The target is a TPR domain protein from Methanothrix sp., a putative component of the TonB system.

Target sequence (possibly one domain of the protein): MKKYKESHACLDEALRINPRHVSCWTIKGWAFNCQNKHKDALVYLDRAIELDPHYVDAWYQKHLALNDLNRKAEADVALAKARELGFKG

Starting minibinder: SREERKKELKIYQAPLFTMKAIFEEMIERAEKQGKTDLVKKIEKLREYVDRMRQYLIKNRDDMDVEELEELIDKLEKAIDGLQELYKKIR

Here is the predicted structure of the unmutated complex.
Amino acid sequence: MKKYKESHACLDEALRINPRHVSCWTIKGWAFNCQNKHKDALVYLDRAIELDPHYVDAWYQKHLALNDLNRKAEADVALAKARELGFKG
Amino acid sequence: SREERKKELKIYQAPLFTMKAIFEEMIERAEKQGKTDLVKKIEKLREYVDRMRQYLIKNRDDMDVEELEELIDKLEKAIDGLQELYKKIR
């Protein structure tokens, strides 16, 4: 059994303490991507990008979520942004 | 302050704990794909992150600002490394 429920609870507590913590928002979205809950992932990844538009890992995870949702044009934009910001791949 | 540092440490426990779940998912997928060398690389990063998590738990009452800053830098680098390995599994 995956421990995503506990992970999400722990991240929610961290975000209650500091709701501007970009890596926590990003990791929460990433966990949803691992669960194949890509629409949920986008909610948290978009929040991370809103807080820090230069956070490369959030853009790449957004690309992955959009690609899995078959939103190809938007996925390409997200990947291009991640590469502009230094993502190697 | 000491209380503020404790709050910051609690914040960083969440990404470290969550990365454990992500590592387990990545290993499962890489094993299903027969990517044995990739599994080994993922396991090495998992061990590094687990040592970081254990260090945080053990030292949370005694960690100073410099130690916290080093932990944060290591965490961000580990997130980047996790991303590099994750792209190879999809």

All structures and binding effects described here are computed predictions, and none has been measured.

## Variant 1: positions 25, 29 and 90

Together, the binder mutations p.Glu25Met, p.Arg29Ser and p.Arg90Tyr are predicted to impair binding. In the starting design, Glu25 and Arg90 form salt bridges with target Lys2 and Asp68, while Arg29 hydrogen-bonds to the backbone of target Cys34. Losing these polar links may explain the result, but the variant cannot be placed reliably. The starting design remains the parent, the best design so far.

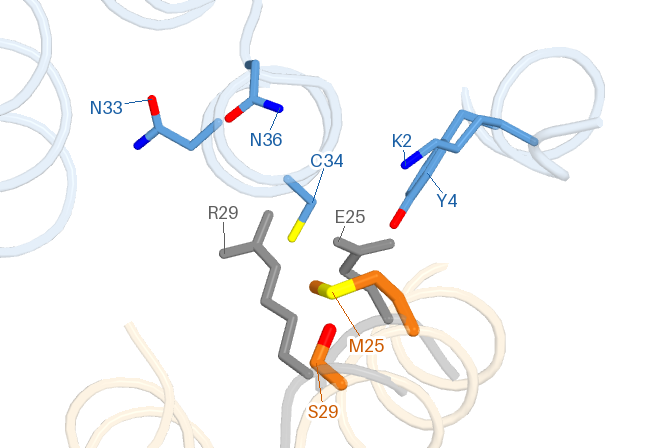
Binder mutations p.Glu25Met and p.Arg29Ser, with old side chains in gray, new ones in orange, and target residues including Lys2 and Cys34 in blue. These views use one predicted model apiece and draw its polar contacts as dashes; the description keeps to bonds found in a majority of the models.

## Variant 2: positions 25 and 82

Combining p.Glu25Asp and p.Leu82Lys gives a better predicted binder. The shorter Asp25 moves its salt bridge from target Lys2 to Lys3 and adds a hydrogen bond to target Tyr4. Position 82 stops touching target Trp30, while binder Met19 settles against that ring and target Ile27. Either mutation could be responsible, and both carry forward.

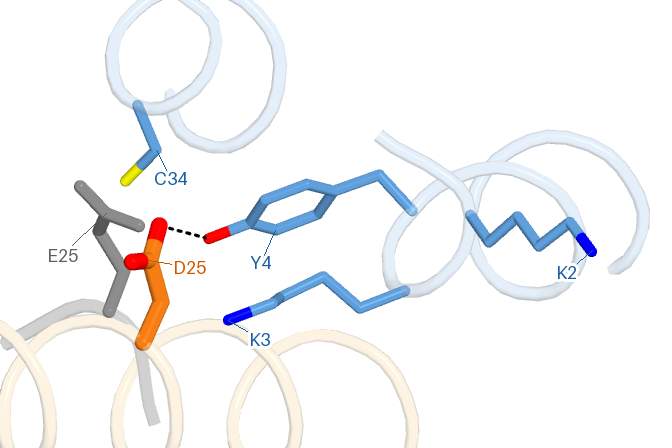
Mutation p.Glu25Asp beside target Lys2, Lys3 and Tyr4.

## Variant 3: positions 22 and 90

With p.Ile22Arg and p.Arg90Leu, the modelled interface deteriorates sharply. The parent's Ile22 nestles among target Tyr4, Trp30 and Cys34, a largely nonpolar site that probably suits a charge poorly. Leucine at 90 also cannot keep the salt bridge to target Asp68. No dependable pose emerges to check either idea.

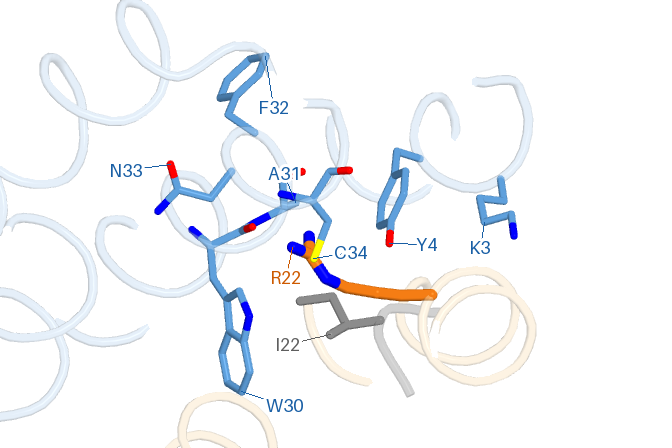
Mutation p.Ile22Arg, overlaid on the parent's pose, near target Tyr4, Trp30 and Cys34.

## Variant 4: positions 14 and 84

The pair p.Ala14Met and p.Glu84Asp makes a much poorer predicted binder. Binder Ala14 fits against target Cys10 and Leu11, whereas methionine touches target Cys10 and Ala14. Binder Lys10 and Phe17 lose contacts too, suggesting that the added bulk displaces the first helix. Position 84 only grazes the target in either form.

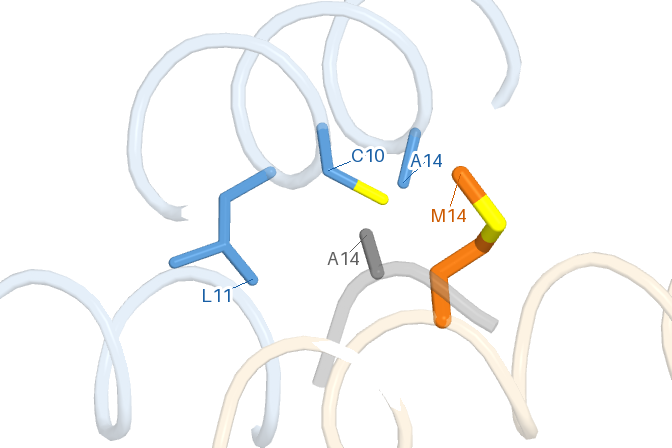
Mutation p.Ala14Met with target Cys10, Leu11 and Ala14.

## Variant 5: position 19

On its own, p.Met19Leu is predicted to improve binding. Both side chains touch target Ile27 and Trp30, but the branched, less flexible leucine may fit this hydrophobic surface better. Elsewhere, binder Phe23 reaches target Trp30 and binder Glu76 regains a hydrogen bond to target Tyr55, while binder Gln83 loses one to target Asp57. Leu19 joins the parent.

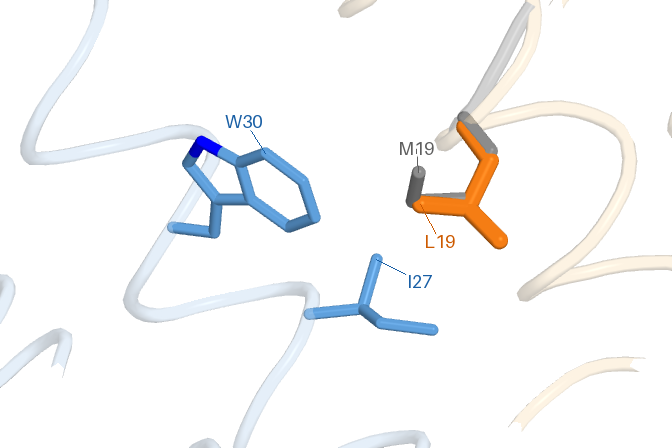
Mutation p.Met19Leu against target Ile27 and Trp30.

## Variant 6: positions 18, 22 and 86

Introducing p.Thr18Val, p.Ile22Trp and p.Tyr86Met is predicted to impair binding severely. Valine removes a hydroxyl near target Ser7, and tryptophan may overfill the space by target Trp30, Ala31 and Cys34. Methionine lacks the tyrosine hydroxyl at a position that hydrogen-bonds to the target backbone at Asn33 and Cys34. Without a trustworthy pose, these explanations remain guesses.

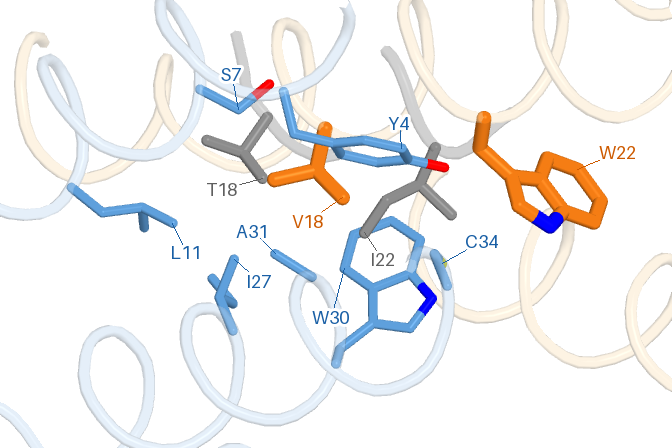
Mutations p.Thr18Val and p.Ile22Trp near target Ser7, Ile27, Trp30 and Cys34.

## Variant 7: positions 10, 14 and 76

The variant carrying p.Lys10Val, p.Ala14Gln and p.Glu76Leu is a far poorer predicted binder. Val10 gives up lysine's salt bridge to target Glu13 and its contact with target Ile17. Gln14, like methionine before it, loses target Leu11. Leu76 still touches target Tyr55, but without the hydrogen bond. Any of these losses could contribute.

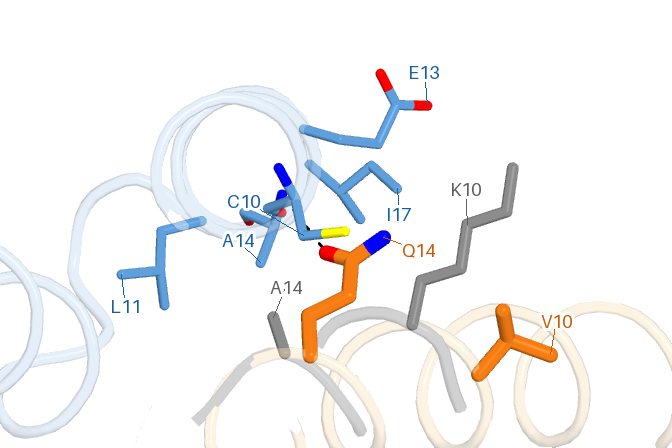
Mutations p.Ala14Gln and p.Lys10Val with target Cys10, Leu11, Glu13 and Ile17.

## Variant 8: positions 19 and 72

With p.Leu19Phe and p.Ile72Lys, predicted binding is essentially unchanged. Phenylalanine covers target Ile27 and Trp30 as leucine does, so this site appears to have room for a ring. Binder Ile72 only brushes target Ser23, leaving little for lysine to lose. The parent stays as it is.

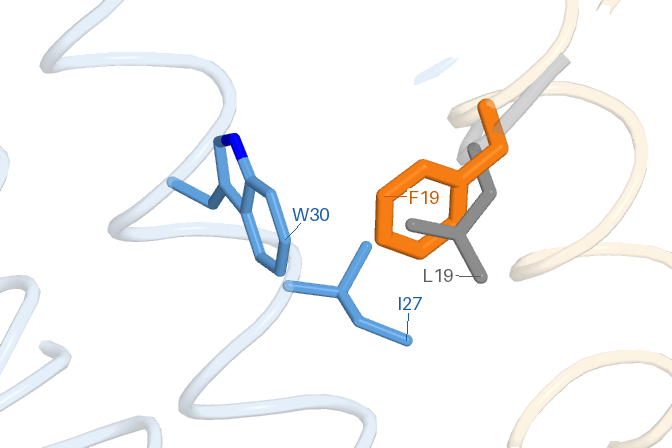
Mutation p.Leu19Phe against target Ile27 and Trp30.

## Variant 9: positions 14 and 28

With p.Ala14Arg and p.Glu28Asp, the modelled interface deteriorates greatly. Arg14 reaches target Glu13 but loses target Leu11, and binder Lys10 loses its own salt bridge to that glutamate. Asp28 seems too short to keep the bridge that Glu28 makes with target Lys3.

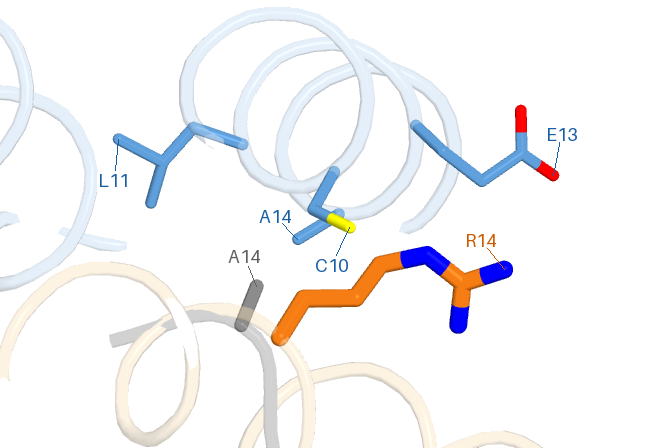
Mutation p.Ala14Arg beside target Cys10, Leu11 and Glu13.

## Variant 10: positions 7 and 76

Once p.Lys7Gln and p.Glu76Arg are in place, the modelled interface improves. Gln7 keeps the contact with target Ile17, and Arg76 still leans on target Tyr55, though the hydrogen bond is gone. Binder Ile79 gains contact with target Trp30, and binder Gln83 again bonds to target Asp57. A positive charge may suit the neighborhood of that aspartate, but neither mutation is tested alone. Both are kept.

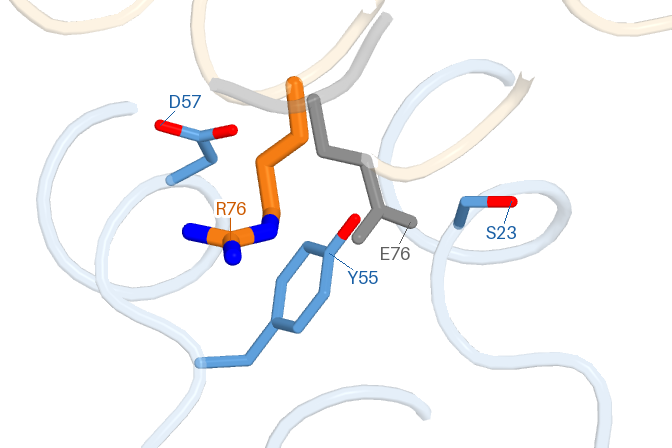
Mutation p.Glu76Arg with target Ser23, Tyr55 and Asp57.

## Variant 11: positions 18, 28 and 69

Together, p.Thr18Ala, p.Glu28Asp and p.Glu69Lys yield a poorer predicted binder. Binder Thr18 spans target Ser7, Leu11 and Ile27, while alanine reaches only the leucine. Asp28 again misses the salt bridge to target Lys3. Position 69 has only a marginal contact to lose, so the other two look the likelier causes.

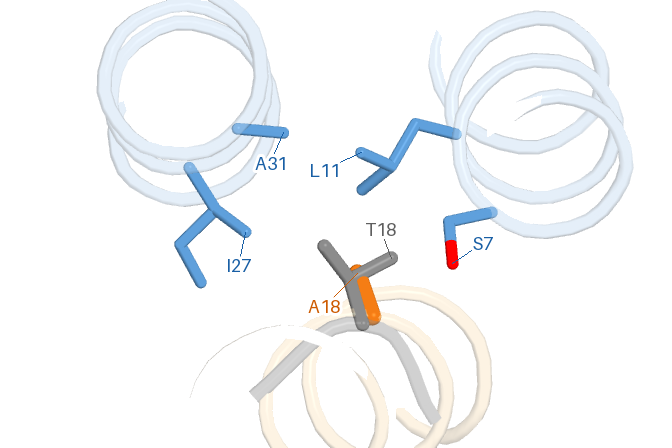
Mutation p.Thr18Ala among target Ser7, Leu11 and Ile27.

## Variant 12: positions 12 and 25

Pairing p.Tyr12Asn with p.Asp25Tyr is predicted to impair binding greatly. The parent's Tyr12 merely skims target His21, but its Asp25 holds a salt bridge to target Lys3 and a hydrogen bond to target Tyr4. A bulky, neutral ring plausibly disrupts that arrangement, although the variant's placement is too uncertain to tell.

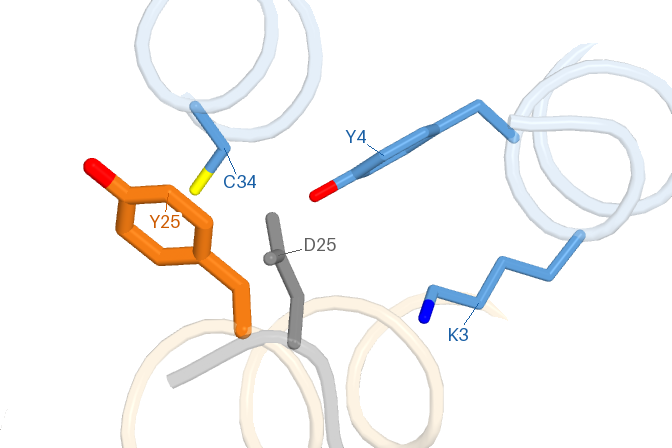
Mutation p.Asp25Tyr near target Lys3, Tyr4 and Cys34.

## Variant 13: positions 17, 79 and 87

The combination of p.Phe17Arg, p.Ile79Arg and p.Lys87Trp is a much poorer predicted binder. Arg17 and Arg79 form new salt bridges with target Glu6 and Asp57, but give up packing against target Ser7 and Trp30, respectively. Binder Phe23 and Gln83 also leave that tryptophan, while position 87 stays on target Leu64. Charged groups must shed water to pair, so the bridges may not repay the lost packing.

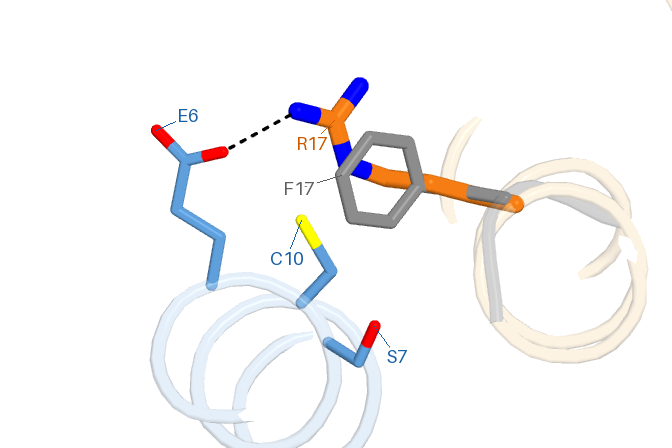
Mutation p.Phe17Arg with target Glu6, Ser7 and Cys10.

## Variant 14: position 14

By itself, p.Ala14Phe is predicted to impair binding. The ring touches target Cys10, Glu13 and Ala14 but loses Leu11, and binder Lys10 parts from target Glu13 and Ile17. Every larger residue tried at binder position 14 loses the same leucine contact, which suggests that alanine lets the helices sit close together.

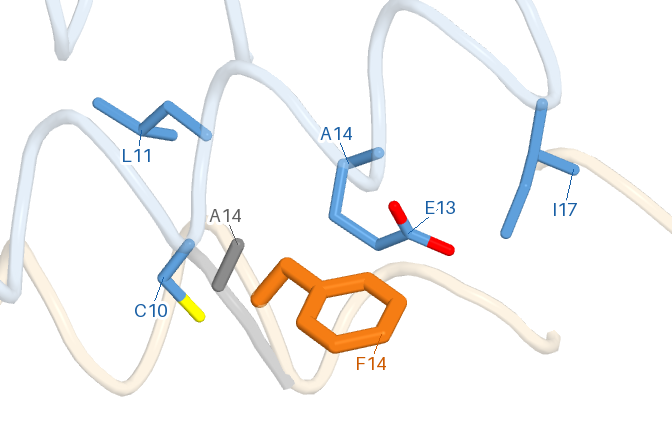
Mutation p.Ala14Phe beside target Cys10, Leu11, Glu13 and Ala14.

## Variant 15: positions 15, 71 and 80

With p.Pro15Phe, p.Leu71Gln and p.Asp80Thr, the modelled interface improves. Phe15 trades proline's contact with target Cys24 for target Ser23 and Ile27, and removing a proline may also steady the helix. Thr80 hydrogen-bonds to target Asp57, where binder Asp80 brings two negative charges together. Position 71 makes no lasting target contact either way. The individual effects cannot be separated, and all three mutations enter the parent.

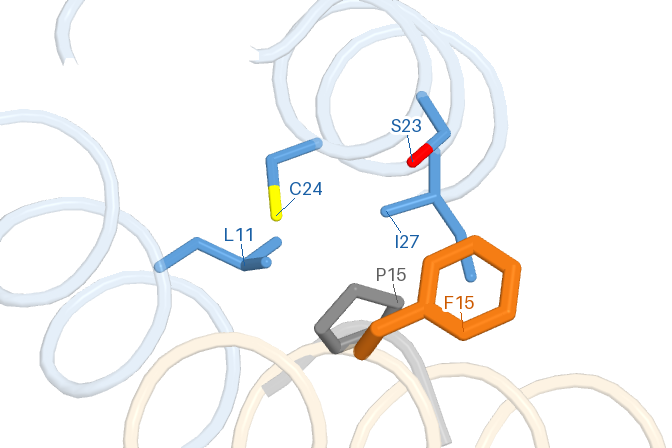
Mutation p.Pro15Phe with target Ser23, Cys24 and Ile27.

## Variant 16: positions 15 and 28

Adding p.Phe15Gln and p.Glu28Asp leaves predicted binding about level. Gln15 keeps target Ile27, touches Cys24 and hydrogen-bonds to Ser23, perhaps making up for the missing ring. Asp28 loses the salt bridge to target Lys3. Neither mutation is retained.

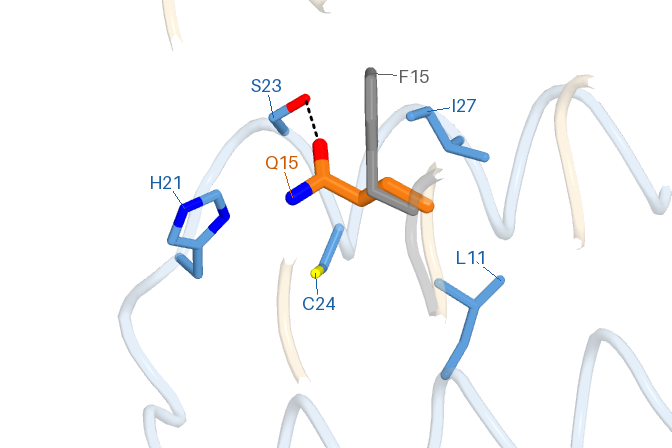
Mutation p.Phe15Gln near target Ser23, Cys24 and Ile27.

## Variant 17: position 15

Alone, p.Phe15Gln gives a predicted binder on a par with the parent. Glutamine again replaces ring packing with a hydrogen bond at target Ser23 while touching target Cys24 and Ile27. Since the outcome is similar with or without p.Glu28Asp, the salt bridge from binder Glu28 seems to add little in this setting. The parent keeps Phe15.

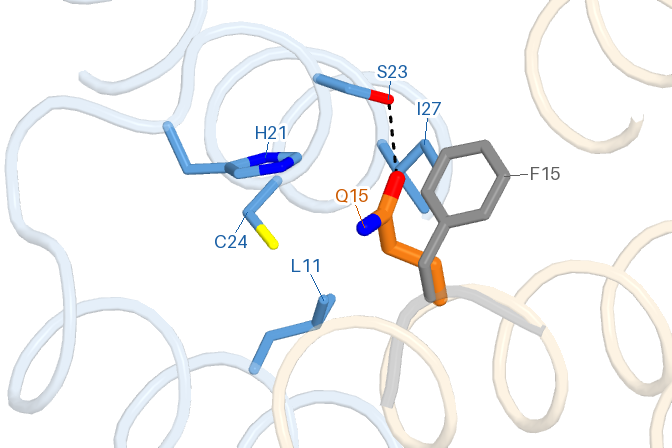
Mutation p.Phe15Gln with target His21, Ser23, Cys24 and Ile27.

## Variant 18: positions 23, 79 and 86

Combining p.Phe23Tyr, p.Ile79Met and p.Tyr86Arg is predicted to impair binding. The parent's Tyr86 rests against target Trp30, Asp57 and Tyr60 and hydrogen-bonds to the aspartate. Arginine keeps both aromatic neighbors but loses the aspartate, despite their opposite charges. Binder position 23 only brushes target Trp30 in either form, and position 79 gives up a similarly faint contact. The loss at 86 looks the likeliest cause, though no variant isolates it, and the parent is unchanged.

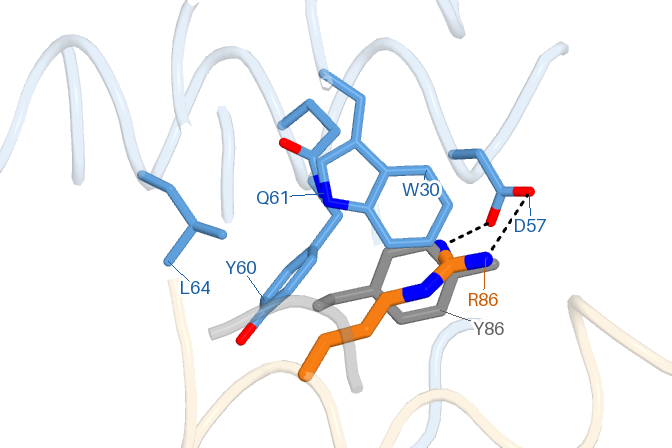
Mutation p.Tyr86Arg among target Trp30, Asp57 and Tyr60.

## The resulting design

Variant 15 is the best overall, and a far better predicted binder than the starting design. It carries p.Lys7Gln, p.Pro15Phe, p.Met19Leu, p.Glu25Asp, p.Leu71Gln, p.Glu76Arg, p.Asp80Thr and p.Leu82Lys.

Final sequence: SREERKQELKIYQAFLFTLKAIFEDMIERAEKQGKTDLVKKIEKLREYVDRMRQYLIKNRDDMDVEELEEQIDKLRKAITGKQELYKKIR

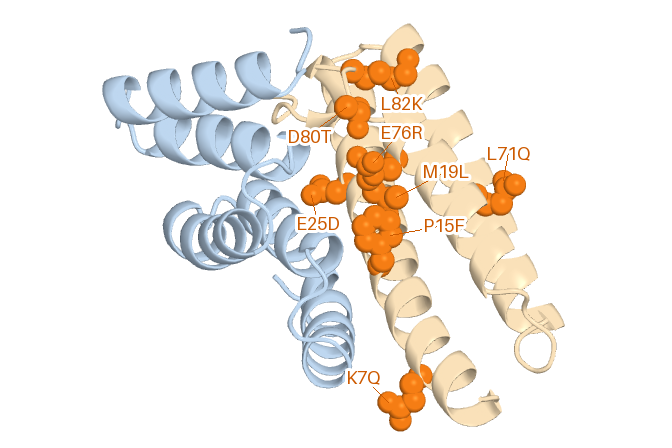
The final complex, with the target in pale blue, the binder in pale orange and side chains that differ from the start as orange spheres.

## What this target wants

The predictions favor a first helix that lies snugly along target Cys10, Leu11, Ile27 and Trp30. On the binder, that means a small alanine at 14, phenylalanine or glutamine at 15, and leucine or phenylalanine at 19. Binder Phe17, Thr18 and Ile22 look worth keeping, although each is changed only alongside other mutations.

Around this core, the models prefer matched polar groups: binder Asp25 by target Lys3 and Tyr4, binder Arg76 against target Tyr55, and the hydroxyls of binder Thr80 and Tyr86 by target Asp57. In the final model, binder Lys88 also pairs with target Asp68.

The clearest thing to avoid is bulk at binder position 14. More tentatively, the predictions disfavor a charged or oversized residue at 22, loss of the acid at 25, a negative charge facing target Asp57, and new salt bridges that come at the cost of packing.